Biochemist: The target is dynein light chain from sordariomyceta: MPGQNEKEAVPSKDQVDAQVKSADMSDEMQQEAIEIAQEAMLKFNIEKDIAQHIKKTFDDRKGPTWHCIVGRNFGSFVTHETKHFIYFYLGHCAILLFKTQ

The starting antibody Fv, numbered sequentially along each chain, is: VH: EVTLKESGPALVKPTQTLTLTCTFSGFPFDKFLLLIGWIRQPPGKALEWLANIFADDEKNYNPSLKNRLTISKDTSKNQVVLTMTNMDPVDTATYYCARIYGLKDFVWGQGTMVTVSS VL: DIQMTQSPSSLSASVGDRVTITCLASEDVDIFLAWYQQKPGKAPKLLIYAASNLQSGVPSRFSGSGSGTDYTLTISSLQPEDFATYYCQQLLSLPWTFGGGTKVEIK

Modelled complex:
């Protein structure tokens, strides 16, 4: 089932400007994703390490198995568990986060 | 109310090790996005970030200081400690600790002046 | 390391003047830029986070703008309490680095 929604503009009052481009995910979990991504960006310079931190944090808190891609201009097409997908930007940094299984 | 206070020796001789303690209150140091960092400012000069520590004990250090720095925490005492080895007169500065939550909540201590001289 | 260059290093202005301070980054720092005010003998105080967001309790005469490598702090109508030194800081890449500062003095 394609659970990807069109752009949802959710202003982030508690962190830097986040732009949610597509989400099939509760508002609470979207805010968690944005916060965890912000933390990863404070901790690490390298996109791979940022993605690893986000993925591991979500696995620990929400159960496996999450996948995370961090970068700039990329295309993606993925199958995800219903209500467990978000694609958003922090500044120019694009973050794709979704759960399988 | 969130507060931070720096303490440690005000005068240090060249080659000695500086130990600074940041004692904080008004918050538990247990949330993600929460870090405590150390920044210094030589008299009349710009600020320089030294190190930070997160609640989960992840640490970052300014690489220009080449392993002279160690940061640690003792949450039972509400303290964060910075150790800086092999002090030199160029390290004379006001040293601040700061609590940062996300990228929007910044609370600084009052700072402590450290002078390095014979 | 990302180098931050502020200009001017100092300026003189009168109460009521519009003041503009520029910060130039050696690399694109995106939105991860902060502005601070520091008065003598005091710790820095955060004014602007994420390039353009006004910190709670900061007067609306302060504003931040810019993107990429070029950022600006503007004080729309300078007040007596605004005479201070201002710093920018990038928070995109460790180590987090500060500009050299801009001292704003009474003309």
């Amino acid at each position: 089932m394609p659970g990807q929604n069109e752009k949802e503009a959710v202003p982030s009052k508690d962190q830097v400007d986040a732009q949610v481009k597509s989400a099939d995910m509760s508002d609470e979990m979207q805010q968690e994703a944005i916060e965890i991504a912000q933390e990863a960006m404070l901790k690490f310079n390298i996109e791979k390490d940022i993605a690893q931190h986000i993925k591991k944090t979500f696995d620990d808190r929400k159960g496996p198995t999450w996948h995370c891609i961090v970068g700039r201009n990329f295309g993606s097409f993925v199958t995800h568990e219903t209500k467990h997908f978000i694609y958003f930007y922090l500044g120019h940094c694009a973050i794709l986060l979704f759960k399988t299984q | 109310e969130v507060t931070l206070k720096e303490s440690g020796p005000a005068l240090v001789k060249p080659t000695q090790t500086l130990t600074l303690t940041c004692t904080f209150s008004g918050f538990p140091f247990d949330k993600f996005l929460l870090l405590i960092g150390w920044i210094r400012q030589p008299p009349g000069k710009a600020l320089e970030w030294l190190a930070n520590i997160f609640a989960d004990d992840e640490k970052n250090y300014n690489p220009s200081l080449k392993n002279r720095l160690t940061i640690s925490k003792d949450t039972s005492k509400n303290q964060v400690v910075l150790t800086m080895t092999n002090m030199d007169p160029v390290d004379t500065a006001t040293y601040y600790c700061a609590r940062i939550y996300g990228l929007k909540d910044f609370v600084w201590g009052q700072g402590t002046m450290v002078t390095v001289s014979s | 390391d990302i180098q931050m260059t502020q200009s001017p290093s100092s300026l003189s202005a009168s109460v009521g003047d519009r003041v503009t301070i520029t910060c130039l980054a050696s690399e694109d720092v995106d939105i991860f830029l902060a502005w601070y005010q520091q008065k003598p003998g005091k710790a820095p105080k955060l004014l602007i986070y994420a390039a353009s967001n006004l910190q709670s309790g900061v007067p609306s005469r302060f504003s931040g703008s810019g993107s990429g490598t070029d950022y600006t702090l503007t004080i729309s109508s300078l007040q007596p309490e605004d005479f201070a030194t201002y710093y920018c800081q990038q928070l995109l890449s460790l180590p987090w680095t500060f500009g050299g500062g801009t001292k704003v003095e009474i003309k």

Structural biologist: However plausible, the structures and binding effects here are all predicted, not measured.

Biochemist: In the antibody's light chain (LC), Ile31 of CDR-L1 rests against target Val16 and Gly91. What does LC I31N do?

Structural biologist: The variant is predicted to bind much more weakly, so the start remains the incumbent, the design to beat. No reliable placement emerges, but a polar amide probably suits this nonpolar spot poorly.

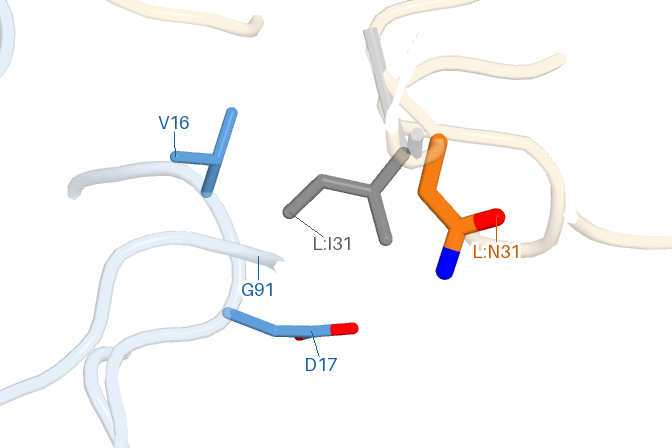
LC I31N overlaid on the incumbent's pose near target Val16 and Gly91, with the old side chain gray, the new orange and target residues blue. Here and below, any dashes link polar atoms that lie close in one sampled model; the text counts only contacts that most of the models share.

Biochemist: In the heavy chain (HC), Phe54 of CDR-H2 lies against target Leu42 and Lys43, while Asp56 forms a salt bridge with that lysine. What about HC F54D + D56E?

Structural biologist: Predicted binding is far weaker, and the pose is uncertain. Glutamate preserves the charge, so I suspect the replacement of a hydrophobic ring by aspartate, though neither change is isolated.

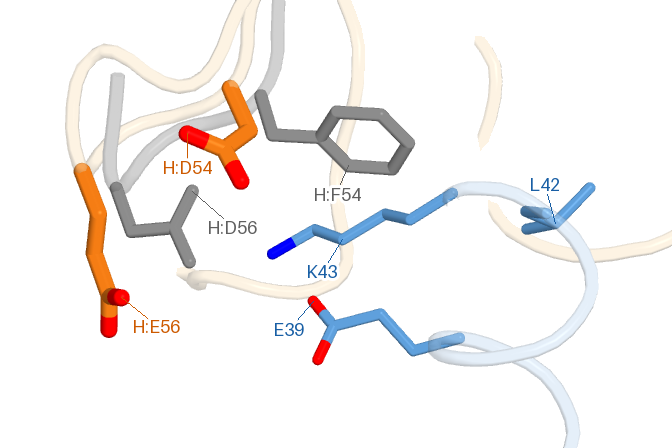
HC F54D + D56E overlaid near target Glu39, Leu42 and Lys43.

Biochemist: And HC F54R + G102N? That replaces the same ring, plus a CDR-H3 glycine grazing target Gln38 and Leu42.

Structural biologist: This is expected to be a much weaker binder, with no dependable geometry. Arginine might sit badly beside target Lys43, and asparagine might restrict the loop.

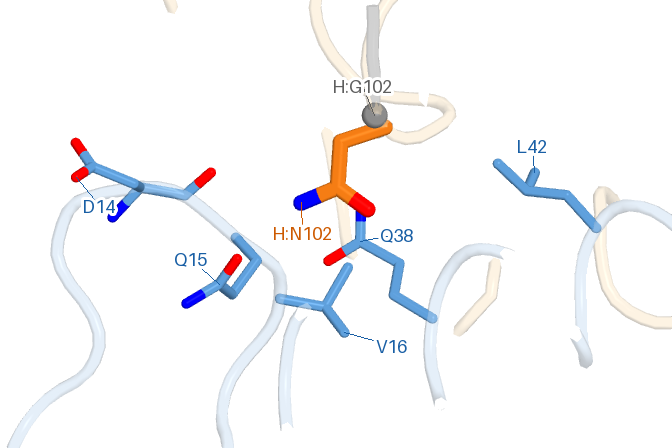
HC G102N superimposed near target Gln38 and Leu42.

Biochemist: HC Phe32 contacts target Glu35, Ile36, Glu39 and Arg61. LC Ser93 brushes target Asn45, and LC Trp96 meets target Leu42. How does HC F32W + LC S93Q + LC W96L fare?

Structural biologist: It is predicted to destabilize the complex, so the incumbent stays. The contacts are unclear, but the added tryptophan could crowd the helical surface, or the smaller leucine could leave target Leu42 less covered.

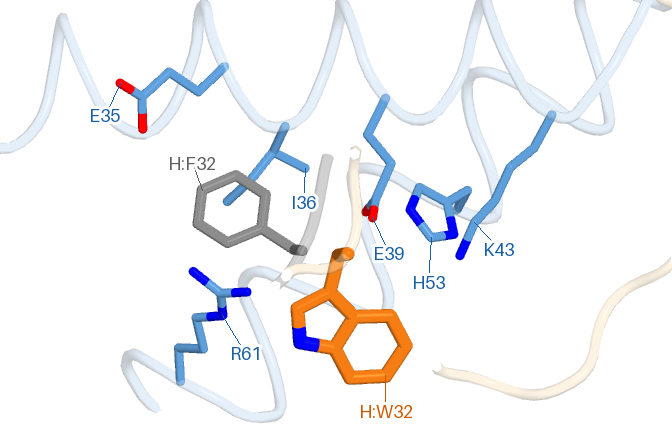
HC F32W overlaid near target Glu35, Ile36, Glu39 and Arg61.

Biochemist: What about HC F32I alone, at that same helical contact in CDR-H1?

Structural biologist: It is predicted to bind much more tightly and becomes the incumbent. Isoleucine retains target Glu35, Ile36 and Glu39 but loses Arg61, and HC Leu103 loses target Val16. Those losses don't explain the gain; perhaps a compact, branched side chain fits the helix more comfortably.

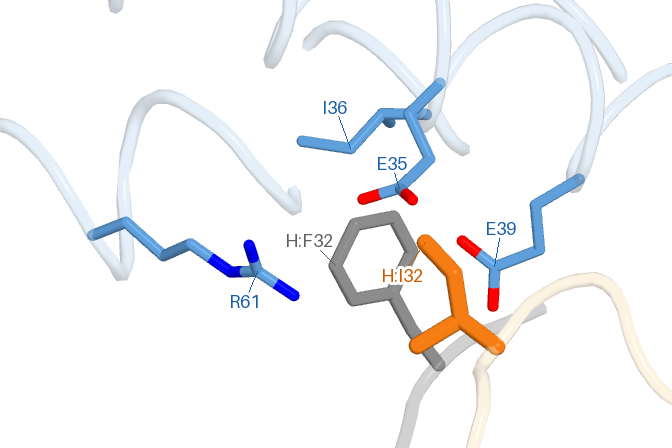
HC F32I beside target Glu35, Ile36, Glu39 and Arg61.

Biochemist: LC Asp28 now pairs with target Arg72, and LC Ile31 touches target Gly91. What follows from LC D28Y + I31R?

Structural biologist: Predicted binding is weaker, so neither is kept. The tyrosine leans on and hydrogen-bonds to target His92, the arginine forms a salt bridge with target Asp17, and LC Phe32 reaches target Val16. These apparently fail to repay the original ion pair and nonpolar contact.

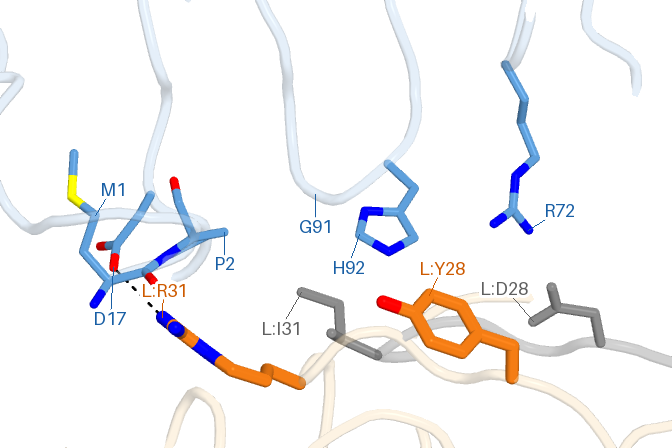
LC D28Y + I31R with target Asp17, Arg72, Gly91 and His92.

Biochemist: HC Asp30 has no consistent partner, HC Leu103 touches target Leu42, and LC Ser93 now hydrogen-bonds to target Asn45. What about HC D30S + HC L103Y + LC S93I?

Structural biologist: The variant is expected to be a stronger binder and takes over as incumbent. The tyrosine spans target Val16 and Leu42, while the isoleucine rests against target Asn45. The ring's reach may help, but the credit cannot be divided.

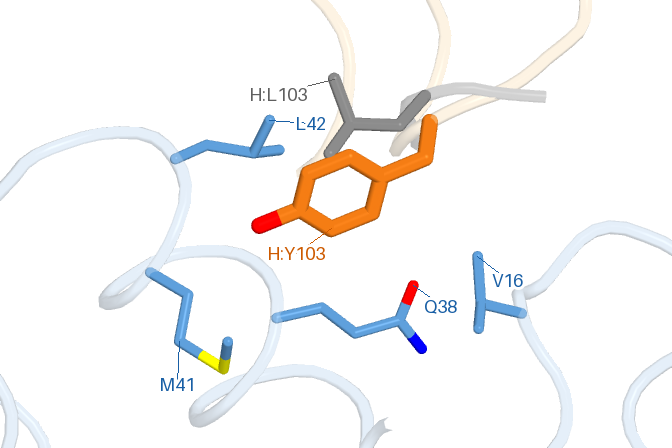
HC L103Y among target Val16, Gln38, Met41 and Leu42.

Biochemist: With HC Phe54 on target Leu42 and Lys43, and LC Ile93 on target Asn45, what does HC F54S + LC I93R do?

Structural biologist: It is predicted to destabilize the complex greatly. Serine hydrogen-bonds to target Lys43, arginine contacts target Asn45 and bonds to its backbone, and LC Phe32 gains target Leu90. However, HC Asn60 loses its bond to the target's Lys43 backbone. New polar bonds seem a poor substitute for the ring's burial.

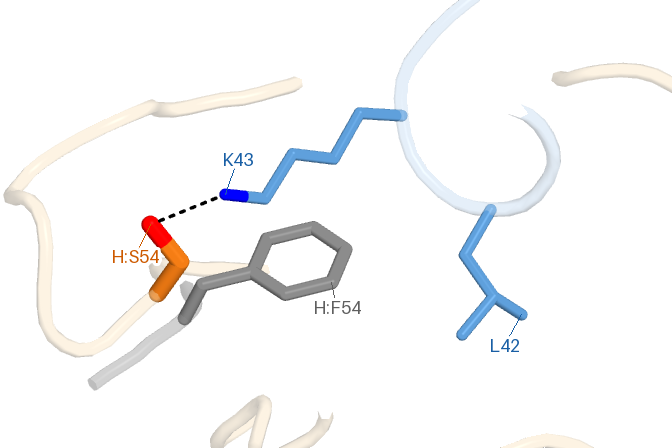
HC F54S beside target Leu42 and Lys43.

Biochemist: Consider HC F54L + N60D + Y103W, which alters that ring, that backbone-bonding asparagine and the tyrosine over target Val16 and Leu42.

Structural biologist: Predicted binding is much weaker, without a trustworthy pose. Leucine may cover less surface, aspartate lacks asparagine's hydrogen-bond donor, and tryptophan may be too large. Any could contribute.

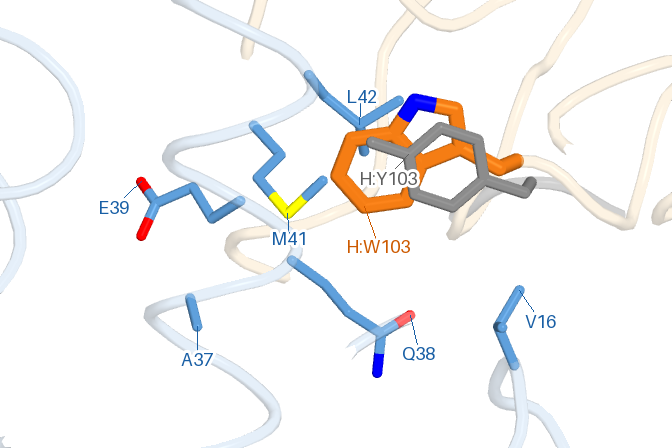
HC Y103W superimposed near target Val16, Gln38, Met41 and Leu42.

Biochemist: LC Phe32 sits against target Met41. What happens with LC F32S?

Structural biologist: This single change is expected to give a far weaker binder. Its arrangement is unresolved, but small, polar serine presumably cannot replace an aromatic ring against methionine.

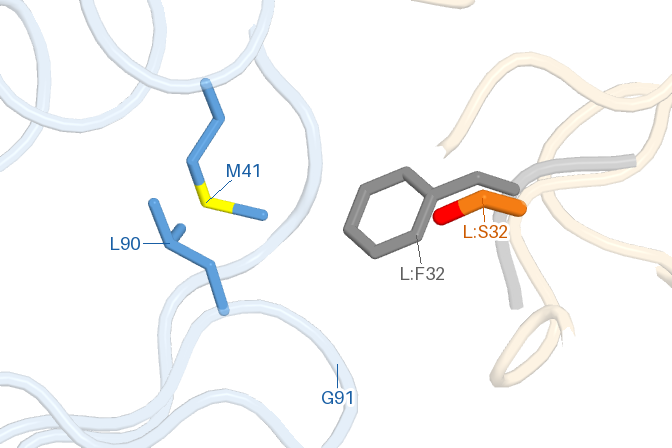
LC F32S overlaid near target Met41, Leu90 and Gly91.

Biochemist: HC Asp56 pairs with target Lys43 but lies near the like-charged Glu39. HC Asn60 bonds to that lysine's backbone, and LC Ile93 meets target Asn45. How about HC D56W + HC N60S + LC I93H?

Structural biologist: It is predicted to bind far more weakly and cannot be placed reliably. Losing the salt bridge, and perhaps the backbone bond, may outweigh any relief of repulsion.

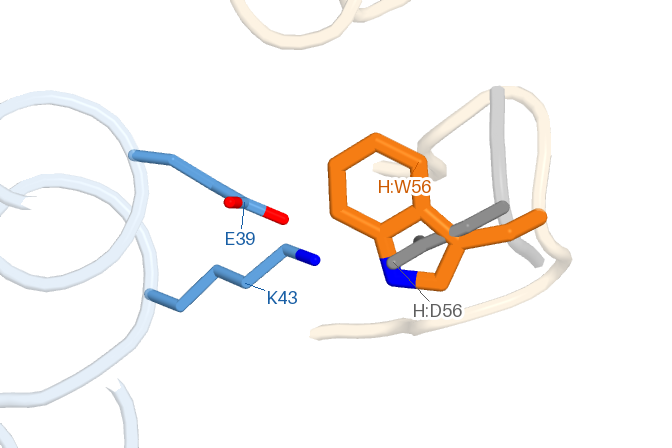
HC D56W superimposed near target Glu39 and Lys43.

Biochemist: And LC I93V alone, shortening the CDR-L3 side chain on target Asn45?

Structural biologist: Predicted binding is essentially unchanged, and the incumbent keeps isoleucine. Valine only skims target Asn45. HC Tyr103 gains a hydrogen bond to the target's Leu42 backbone, while HC Tyr101 and Lys104 lose target Asp14. The extra carbon appears to matter little.

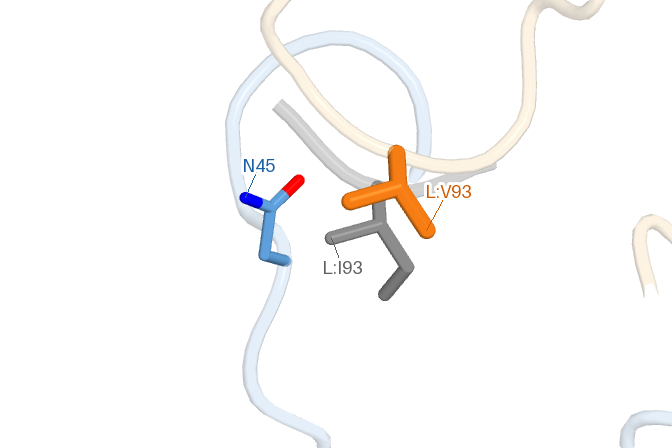
LC I93V beside target Asn45.

Biochemist: HC Glu58 lies along target Lys43, HC Asn60 bonds to its backbone, and HC Gly102 grazes target Leu42. What of HC E58W + N60L + G102D?

Structural biologist: The variant is predicted to destabilize the complex severely, leaving its pose in doubt. Leucine cannot make asparagine's hydrogen bond, and aspartate may be unwelcome near target Leu42, though the effects are inseparable.

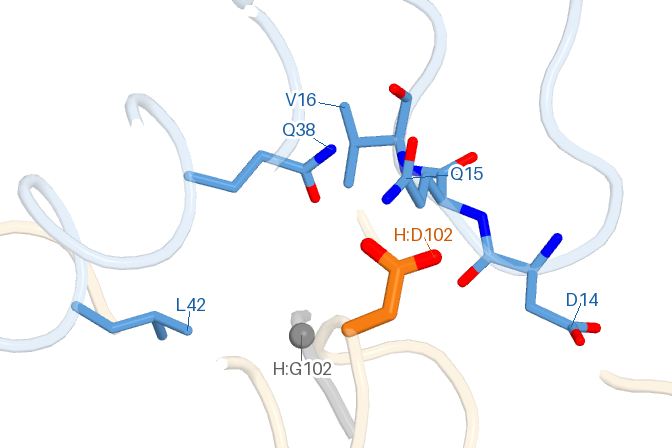
HC G102D overlaid near target Asp14, Gln38 and Leu42.

Biochemist: HC Leu33 contacts target Glu35, Gln38 and Glu39. LC Asp30 touches target Gly91 and hydrogen-bonds to His92, and LC Ile93 meets target Asn45. What about HC L33D + LC D30L + LC I93Y?

Structural biologist: It is expected to be a much weaker binder. Without a credible pose, I can only infer that aspartate repels the target's glutamates, or that losing the histidine bonds is costly.

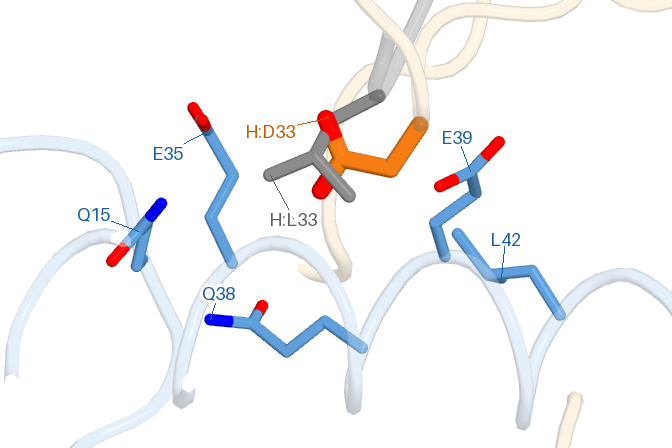
HC L33D superimposed near target Glu35, Gln38 and Glu39.

Biochemist: With HC Glu58 on target Lys43, and HC Tyr103 on target Val16 and Leu42, how does HC E58F + Y103F fare?

Structural biologist: It is predicted to stabilize the complex greatly and becomes the incumbent. HC Phe58 covers target Lys43 and Phe44, while HC Phe103 nestles among target Val16, Gln38, Met41 and Leu42. One ring probably extends the nonpolar contact, and the other may settle better without a hydroxyl. Their separate shares are unknown.

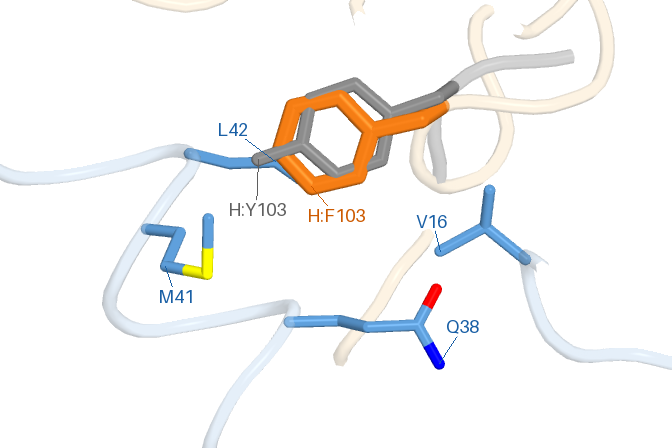
HC Y103F among target Val16, Gln38, Met41 and Leu42.

Biochemist: HC Leu33 still contacts target Glu35, Gln38 and Glu39, while HC Gly102 and LC Asn53 brush target Leu42 and Asp17, respectively. What does HC L33A + HC G102R + LC N53E do?

Structural biologist: Predicted binding is about the same, so the incumbent stands. Alanine keeps target Gln38 and Glu39, bonding to the latter through its own backbone. Arginine forms a salt bridge with target Glu35 and hydrogen-bonds to target Gln38 and the Asp14 backbone; the new glutamate finds no lasting partner. HC Leu35 gains target Leu42, but HC Phe103 loses target Val16. Gains and losses may cancel.

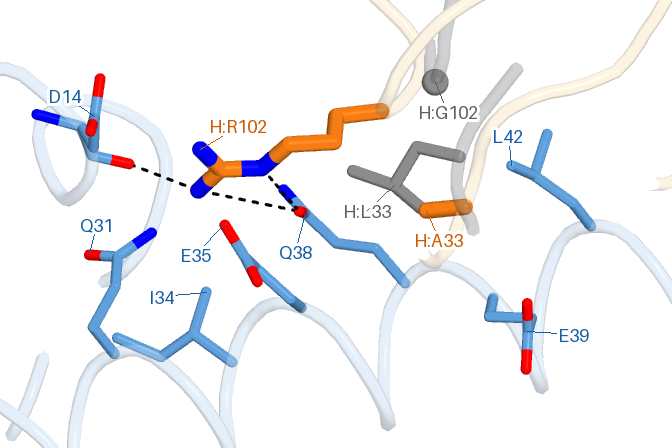
HC L33A + G102R with target Asp14, Glu35, Gln38 and Glu39.

Biochemist: Which variant ranks highest overall?

Structural biologist: The one carrying HC D30S + F32I + E58F + L103F with LC S93I, predicted to bind much more tightly than the start. Its sequence is: VH: EVTLKESGPALVKPTQTLTLTCTFSGFPFSKILLLIGWIRQPPGKALEWLANIFADDFKNYNPSLKNRLTISKDTSKNQVVLTMTNMDPVDTATYYCARIYGFKDFVWGQGTMVTVSS VL: DIQMTQSPSSLSASVGDRVTITCLASEDVDIFLAWYQQKPGKAPKLLIYAASNLQSGVPSRFSGSGSGTDYTLTISSLQPEDFATYYCQQLLILPWTFGGGTKVEIK

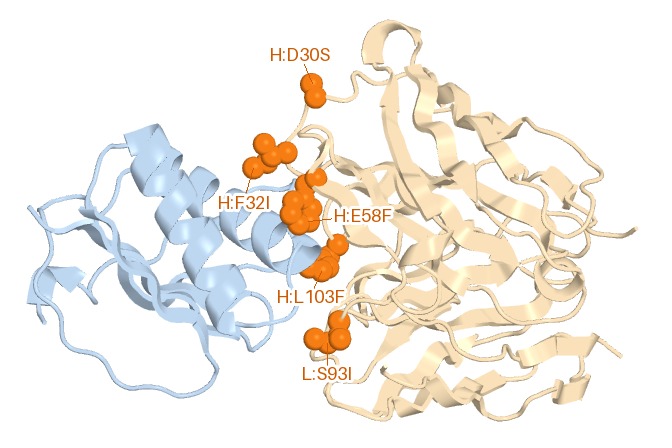
The final complex, with the target pale blue, the binder pale orange and side chains differing from the start as orange spheres.

Biochemist: What does this target want from a binder?

Structural biologist: The predictions favor hydrophobic cover along the target's helix from Glu35 to Lys43. Single changes support isoleucine over phenylalanine at HC 32, phenylalanine at LC 32 against target Met41, and isoleucine at LC 31 beside target Gly91. Combined changes point to phenylalanines at HC 54, 58 and 103, and less firmly to LC Trp96.

Around that core, they favor keeping polar partners: HC Asp56 and Asn60 for target Lys43, and LC Asp28 and Asp30 for target Arg72 and His92. LC 93 accepts isoleucine or valine, and HC 102 can accommodate arginine in at least one combination.

They disfavor polar replacements at LC 31, LC 32 and HC 54 and, more tentatively, tryptophan at HC 32 or 103 and an acid at HC 33. In these models, extra hydrogen bonds do not reliably compensate for lost hydrophobic contact.